User: A leucine in a target loop lies against several binder side chains at once. The target is a DUF4367 domain-containing protein from Bacillales, and its partner is a 63-residue minibinder.

Target sequence: MFDKFRRLFKKSEQNKLDDKYILIPKSVINEELKRKIIELEKLGEECSKVLQRKYGNAFEIQGKHHLRIWICRDIDGDEIKDLTFEKCLEKEYRSQIAIDYDGPKFDDDFYAHTIQLWYYFSGYFEGSGTLYDLSKSDLEIDIEEALKTLLE

Starting binder: REVTVDLSNVPLSALIHIDIRRSGKRAEVLVAAFDGNEVKQKTIVVGVKEGEPVVVILKYKEQ

Backbone model:
């Protein structure tokens, strides 16, 4: 009753746009940027492993089984299992932290969570991208806050 | 499937980019707002049925 209302309120707040990203202009696409993207994705992988271990039991206690936190990569929506950061400068490449688990839904809106790391545009914004800004935000804290919201 | 995105922290003058990617049973909705050289964005993942439409609802700040 109050839990359902509280979840709807939290969910609405979760869909607010974040100011945790920087616009990378076309003129900056080079090997230094690629190294920064790789470093960010490696950090994301490390944080994912740590937090998956830390929160796994808390999720299991709530009937939310097999907590998974991982780096999810796709190119234009094609999630290729063997896709690595080596292709991070291919247009429409996207890397994200994904959070998912198995278990009963509380309502129809219950679903997985993601945190983008890098997105390399095509189309109108071709040659630019948006990058998670480690100078403004702490990735581990962001993942942990997402996990705490999912535990409600 | 409806996806509501809260733009209350985005000025009306911002350029809005919406990207919807479908993969199997999921849809990923990216909304990015550009205000000069600044960007705010969010990716939302929802479950979808085969052929189910995705509707993105943008909620702006009341003027």
């Amino acid at each position: 009753m109050f839990d359902k209302f509280r979840r709807l309120f939290k969910k609405s707040e979760q869909n607010k746009l974040d100011d945790k990203y920087i616009l990378i202009p076309k003129s900056v696409i080079n090997e230094e940027l690629k190294r920064k993207i790789i470093e960010l994705e490696k950090l994301g992988e490390e944080c994912s492993k740590v937090l998956q271990r830390k929160y796994g039991n808390a999720f299991e206690i709530q009937g939310k089984h097999h907590l998974r936190i991982w780096i999810c990569r796709d190119i234009d929506g094609d999630e290729i299992k063997d896709l690595t950061f080596e292709k991070c400068l291919e247009k429409e490449y996207r890397s994200q932290i994904a959070i998912d688990y198995d278990g009963p839904k509380f309502d129809d809106d219950f679903y997985a969570h993601t945190i983008q790391l890098w997105y390399y545009f095509s189309g109108y914004f071709e040659g630019s991208g948006t990058l998670y800004d480690l100078s403004k935000s702490d990735l581990e804290i962001d993942i942990e806050e997402a996990l705490k919201t999912l535990l409600e | 499937r409806e996806v509501t995105v809260d733009l209350s922290n985005v000025p009306l003058s911002a350029l809005i980019h919406i990207d919807i990617r479908r993969s199997g049973k999921r849809a990923e909705v990216l909304v990015a707002a550009f205000d000069g050289n600044e960007v705010k964005q969010k990716t939302i993942v929802v479950g979808v049925k085969e052929g189910e439409p995705v509707v993105v609802i943008l909620k702006y700040k009341e003027q």

Advisor: That is target L17, and the site extends from its loop across strands bearing aromatic and charged residues. All structures and binding effects here are predicted from computed models, not measured.

User: How do R1→N, A33→F and F34→Q together alter recognition of the target?

Advisor: Predicted recognition worsens sharply. Binder F34 originally rests against target L23, F121 and F125, A33 grazes target L17, and R1 lies near target K11. The variant cannot be placed reliably, so its contacts are unknown and no single substitution can be blamed.

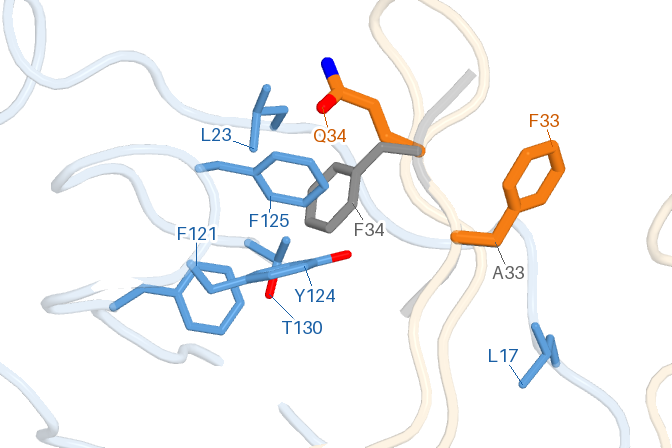
F34→Q and A33→F near target L17, L23, F121 and F125, with old side chains gray, new ones orange and target residues blue. In every panel, a dashed line is a polar contact in that particular model; the discussion ignores those that don't recur across predictions.

User: In what direction, if any, does D19→E move binding?

Advisor: Predicted binding stays about level. The longer acid loses a hydrogen bond to target Y119 and sits near the like charges of target D76 and E92. Binder R21 gains a salt bridge to D76, which may compensate.

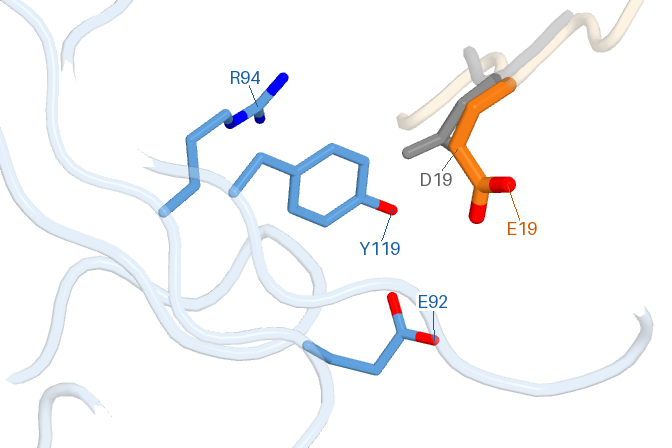
D19→E beside target E92, R94 and Y119.

User: Is Q41→Y good or bad news for binding?

Advisor: Bad news: predicted binding suffers. Tyrosine on the binder's fourth strand keeps the hydrogen bonds to target D18 and Q116 and reaches target Y119, but loses the bond to target T130. Extra packing apparently cannot replace glutamine's polar fit.

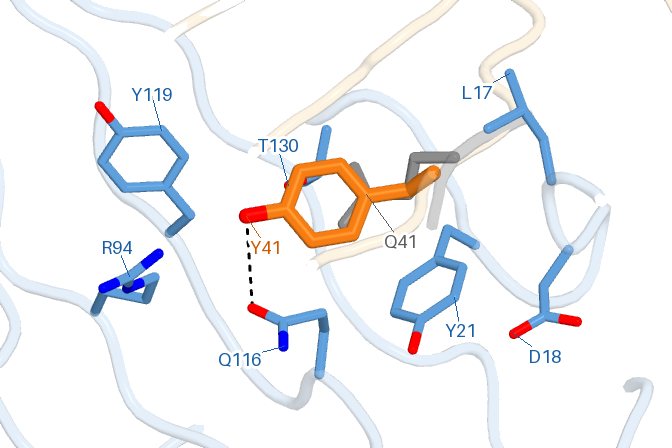
Q41→Y among target D18, Y21, Q116, Y119 and T130.

User: How do L15→R, S23→R and T43→S affect the thermodynamic favourability of binding?

Advisor: It is predicted to go up, and this variant becomes the working design. Binder S23 only brushes target G77, whereas R23 forms salt bridges with target D74 and E79. Binder S43 hydrogen-bonds to target Q116, and position 15 trades packing against target F125 for packing and a hydrogen bond with Y124. Any of these could contribute.

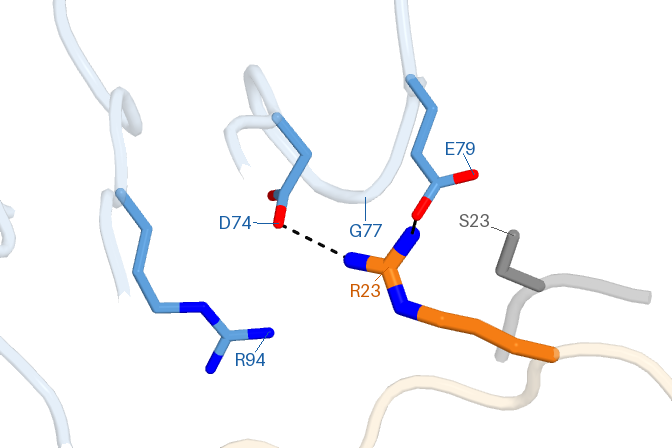
S23→R beside target D74, G77, E79 and R94.

User: What do D6→T, R23→K and A33→N do to recognition?

Advisor: It is modelled as far poorer. Binder K23 pairs with target D78 instead of D74 and E79. Binder N33 still only grazes target L17, while positions 6, 9 and 10 lose their hold on that leucine. Either region could account for the drop.

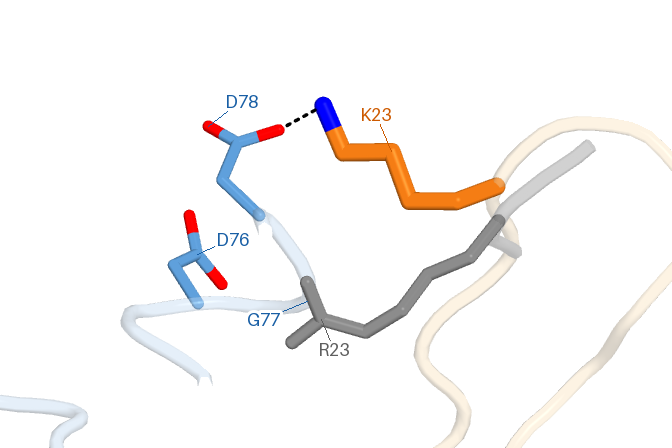
R23→K near target D76, G77 and D78, with the old binder laid onto the new pose.

User: Which way, if any, do R23→H, F34→M and G47→E move binding?

Advisor: Downward, by prediction. Histidine, usually uncharged, contacts target G77 but forms none of arginine's salt bridges. Methionine keeps target L23 and F121 but lets go of F125 and T130, and binder E47 lacks glycine's backbone bond to target D108.

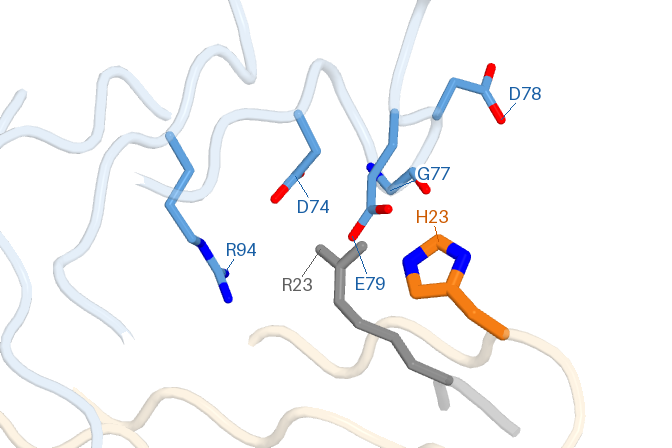
R23→H near target D74, G77 and E79.

User: What is the news for G47→K?

Advisor: Neutral: expected binding is about the same, and the working design keeps glycine. Lysine lies against target D108 without the backbone hydrogen bond, suggesting that this bond is replaceable.

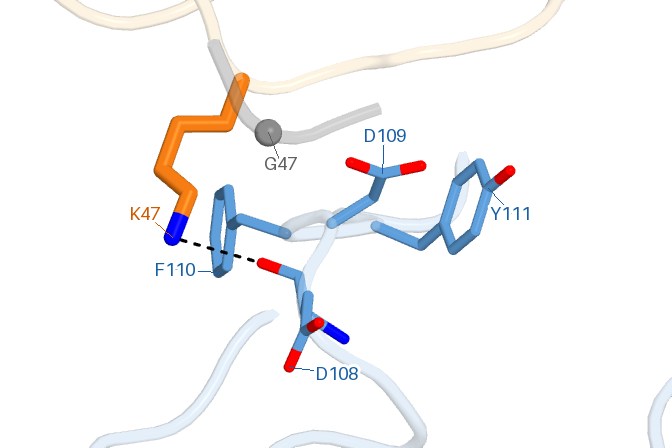
G47→K beside target D108, D109 and Y111.

User: How does A33→Y affect the favourability of binding?

Advisor: Computed favourability falls steeply. Like alanine, tyrosine hardly meets target L17, so direct contacts explain little. Binder D6 loses its backbone bond to L17, and binder L30 leaves target Q116. The bulky ring may disturb the binder's own packing.

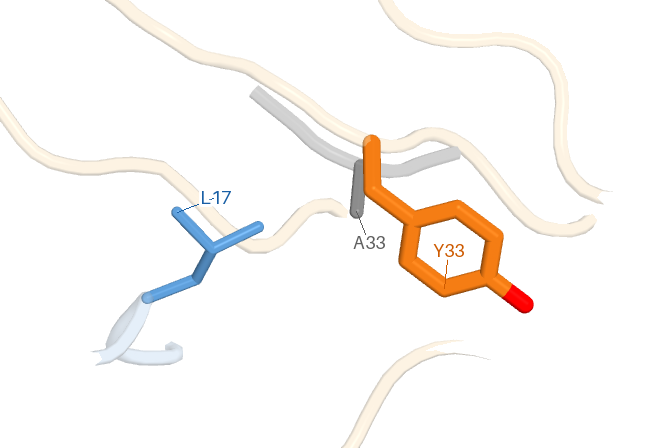
A33→Y near target L17.

User: How does recognition respond to D6→F, R15→Y and G47→V?

Advisor: It is predicted to worsen. Binder F6 preserves the backbone pairing, but neighbouring N9 and V10 lose target K16 and L17. Binder Y15 lies against target Y124 and F125 without arginine's hydrogen bond, and V47 has no lasting target contact.

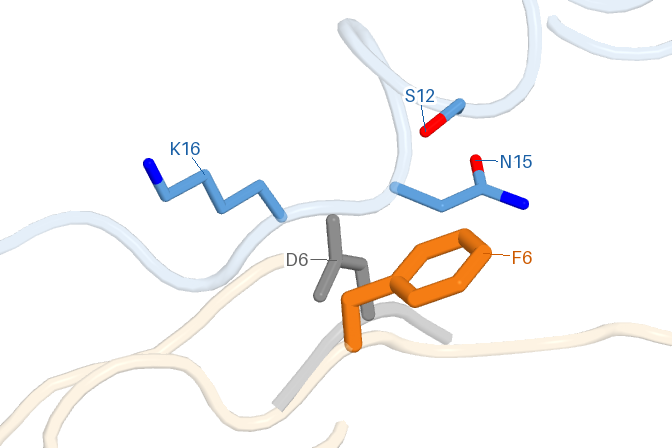
D6→F beside target S12, N15 and K16.

User: Where, if anywhere, does R1→N alone take binding?

Advisor: Far downward in the prediction. In the working design, R1 leans on target D108, while asparagine finds no steady partner. A long, positive side chain plausibly suits that acidic loop, though the contact changes look modest for such a drop.

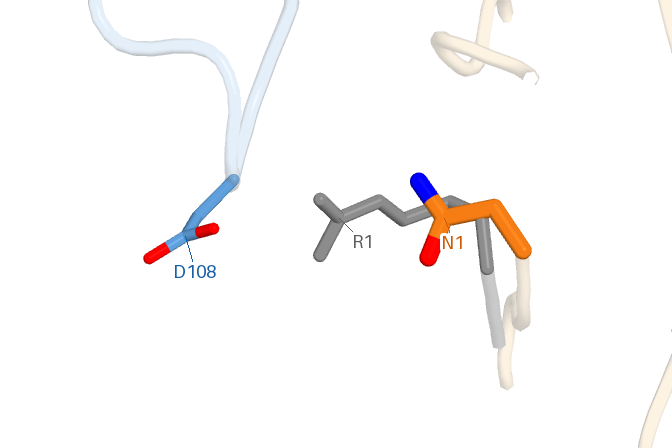
R1→N near target D108.

User: Are N9→S, R15→T and R23→K good or bad news?

Advisor: Bad news: modelled binding weakens. Serine loses asparagine's contacts with target K16 and L17, and threonine touches target Y124 and F125 without a hydrogen bond. Lysine bridges to target E79 but not D74, perhaps because it lacks arginine's broad charged tip. Their separate costs are unknown.

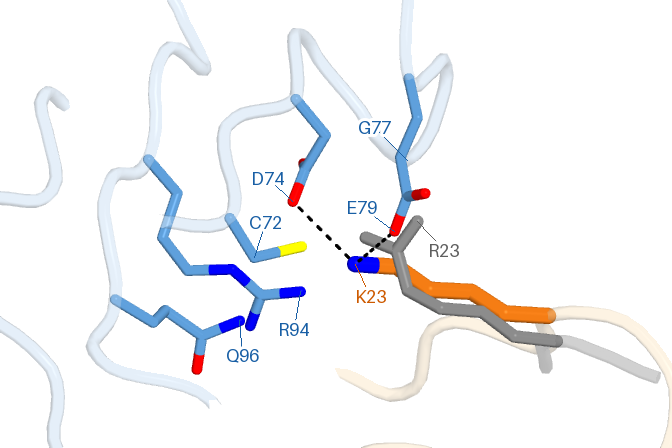
R23→K among target D74, G77, E79 and R94.

User: What happens to favourability with D6→N, F34→Y and K42→R?

Advisor: It is predicted to drop a long way. Binder N6 keeps its contacts, and R42 even gains a salt bridge to target D18. However, binder Y34 loses target T130, binder H17 its bond to target Y119, and binder L30 its contact with target Q116. These mixed changes do not clearly explain so large a fall.

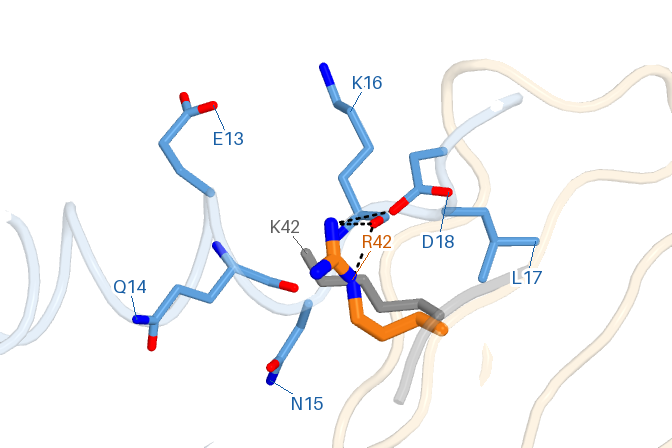
K42→R beside target Q14, K16, L17 and D18.

User: How do R21→A, K40→D and S43→V alter recognition?

Advisor: Predicted recognition is much worse, and no dependable bound arrangement emerges. In the working design, R21 bridges to target D74 and E92, K40 bridges to target D19, and S43 hydrogen-bonds to target Q116. The new side chains lack that chemistry, and aspartate may be repelled by the target's acids.

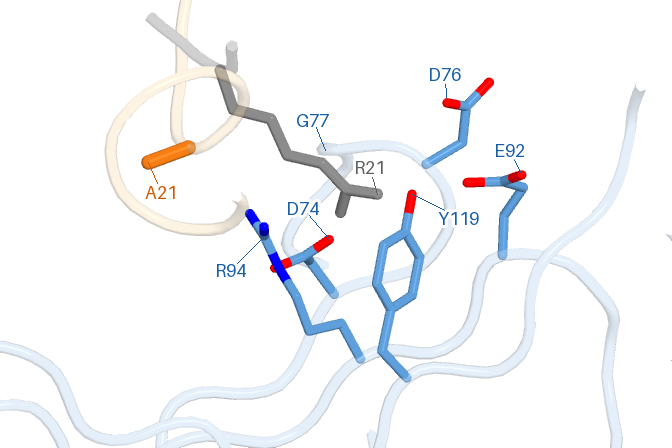
R21→A near target D74, E92 and R94, with the variant laid onto the earlier design's pose.

User: In what direction, if any, do L12→R, R15→L and A32→F shift binding?

Advisor: Upward, as predicted for the three together, and all enter the working design. Binder A32 has no stable target contact, but F32 reaches from the third strand to target Y119, F121 and T130. Position 12 stays off the interface, and the restored L15 only skims target Y124. Aromatic packing is the likeliest cause, though no variant isolates it.

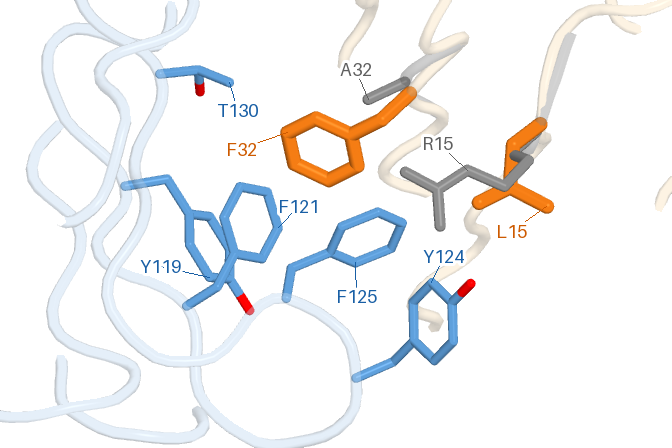
R15→L and A32→F among target Y119, F121, Y124, F125 and T130.

User: What sort of news is Q41→K?

Advisor: Bad news: expected binding declines. Lysine retains the bonds to target D18 and T130 and adds contact with target Q116, while binder L30 loses target R94. The contacts offer little explanation, but as with tyrosine, glutamine seems the better fit.

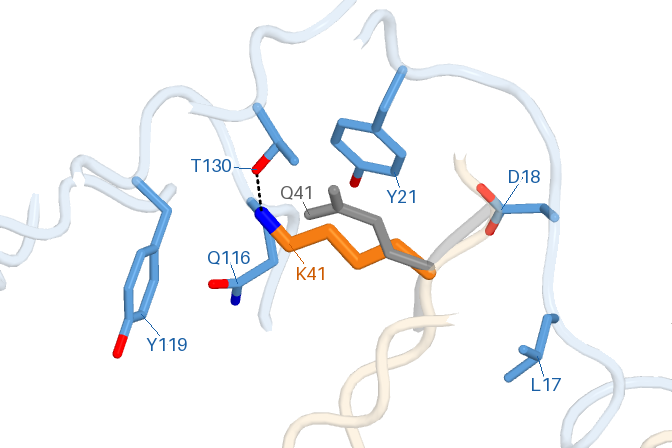
Q41→K among target D18, Y21, Q116 and T130.

User: How is favourability affected by R23→E, K25→Q and L30→E?

Advisor: It is essentially unaffected in the prediction, so the working design stands. Binder E23 gives up its salt bridges and faces the like charge of target E79. Meanwhile, binder E30 trades packing against target Q116 and Y119 for a salt bridge to R94, and binder Q25 hydrogen-bonds to target Y111. Gains and losses may cancel.

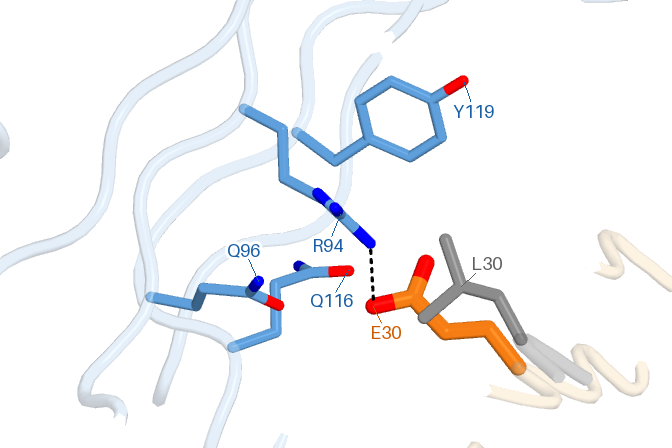
L30→E beside target R94, Q96, Q116 and Y119.

User: What becomes of recognition with D6→L, N9→A and F34→Y?

Advisor: It is computed to worsen greatly. Binder L6 keeps the backbone bond to target N15, but A9 loses target K16 and L17. Binder Y34 retains target L23 while losing F121 and F125. Both the loop and the aromatic patch change, so the cause stays unresolved.

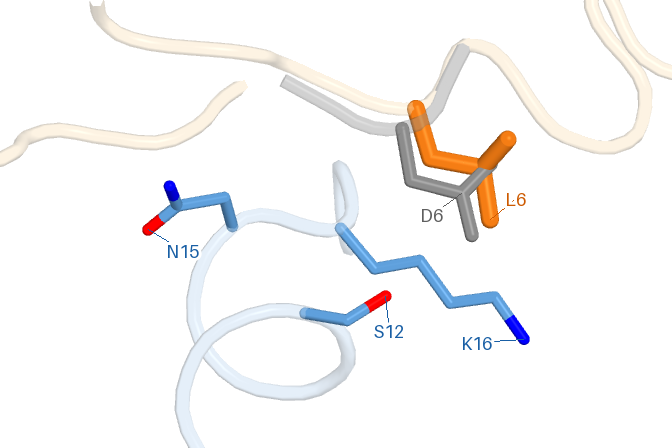
D6→L beside target S12, N15 and K16.

User: Which way, if any, does Y60→P move binding?

Advisor: Predicted binding moves upward, and the substitution is kept. Neither residue has a persistent target contact, so the interface does not explain the gain. Proline restricts the backbone and might steady this binder loop.

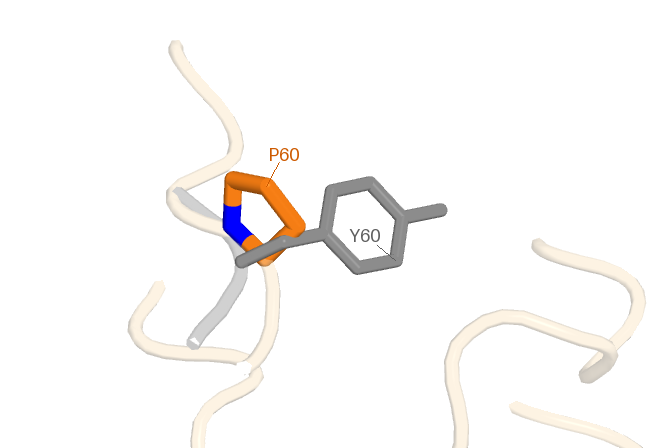
Y60→P, with no target residue close enough to be drawn.

User: Which design comes out best overall?

Advisor: The one just reached, with far better predicted binding than the start. It carries L12→R, S23→R, A32→F, T43→S and Y60→P, with position 15 back to leucine.

Final binder: REVTVDLSNVPRSALIHIDIRRRGKRAEVLVFAFDGNEVKQKSIVVGVKEGEPVVVILKPKEQ

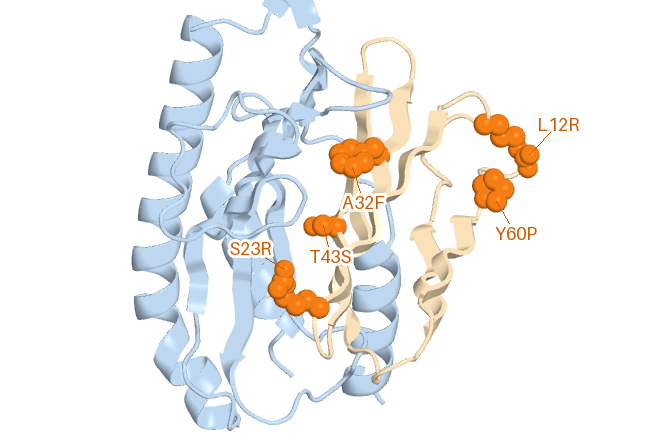
The final complex, with the target pale blue, the binder pale orange and side chains that differ from the start as orange spheres.

User: What does this target want from a binder?

Advisor: The predictions favour a close hold on the target's L17 loop. Binder L7, V10 and V31 supply nonpolar packing around the leucine, N9 bonds to its backbone, and binder D6 and Q41 pair with the backbone of target N15 and D18.

They also favour phenylalanines at binder 32 and 34, covering target L23, Y119, F121 and F125. Nearby, neutral polar side chains fit: binder Q41 for target T130, and binder S43 for target T114 and Q116.

Charges mostly meet their opposites. Binder R1 faces target D108 and D109, binder R21 meets target D74, and binder R26, E28 and K42 pair with target D100, R94 and D18 respectively. Binder R23 is less certain, since it has no steady contact in the final model and one variant reverses its charge without net cost. Away from the interface, proline is favoured at binder 60.

On the binder, the predictions argue against a bulky ring at 33, asparagine at 1, and tyrosine or lysine at 41. Replacing N9, R21 or F34 also looks risky, though that evidence comes only from combined substitutions.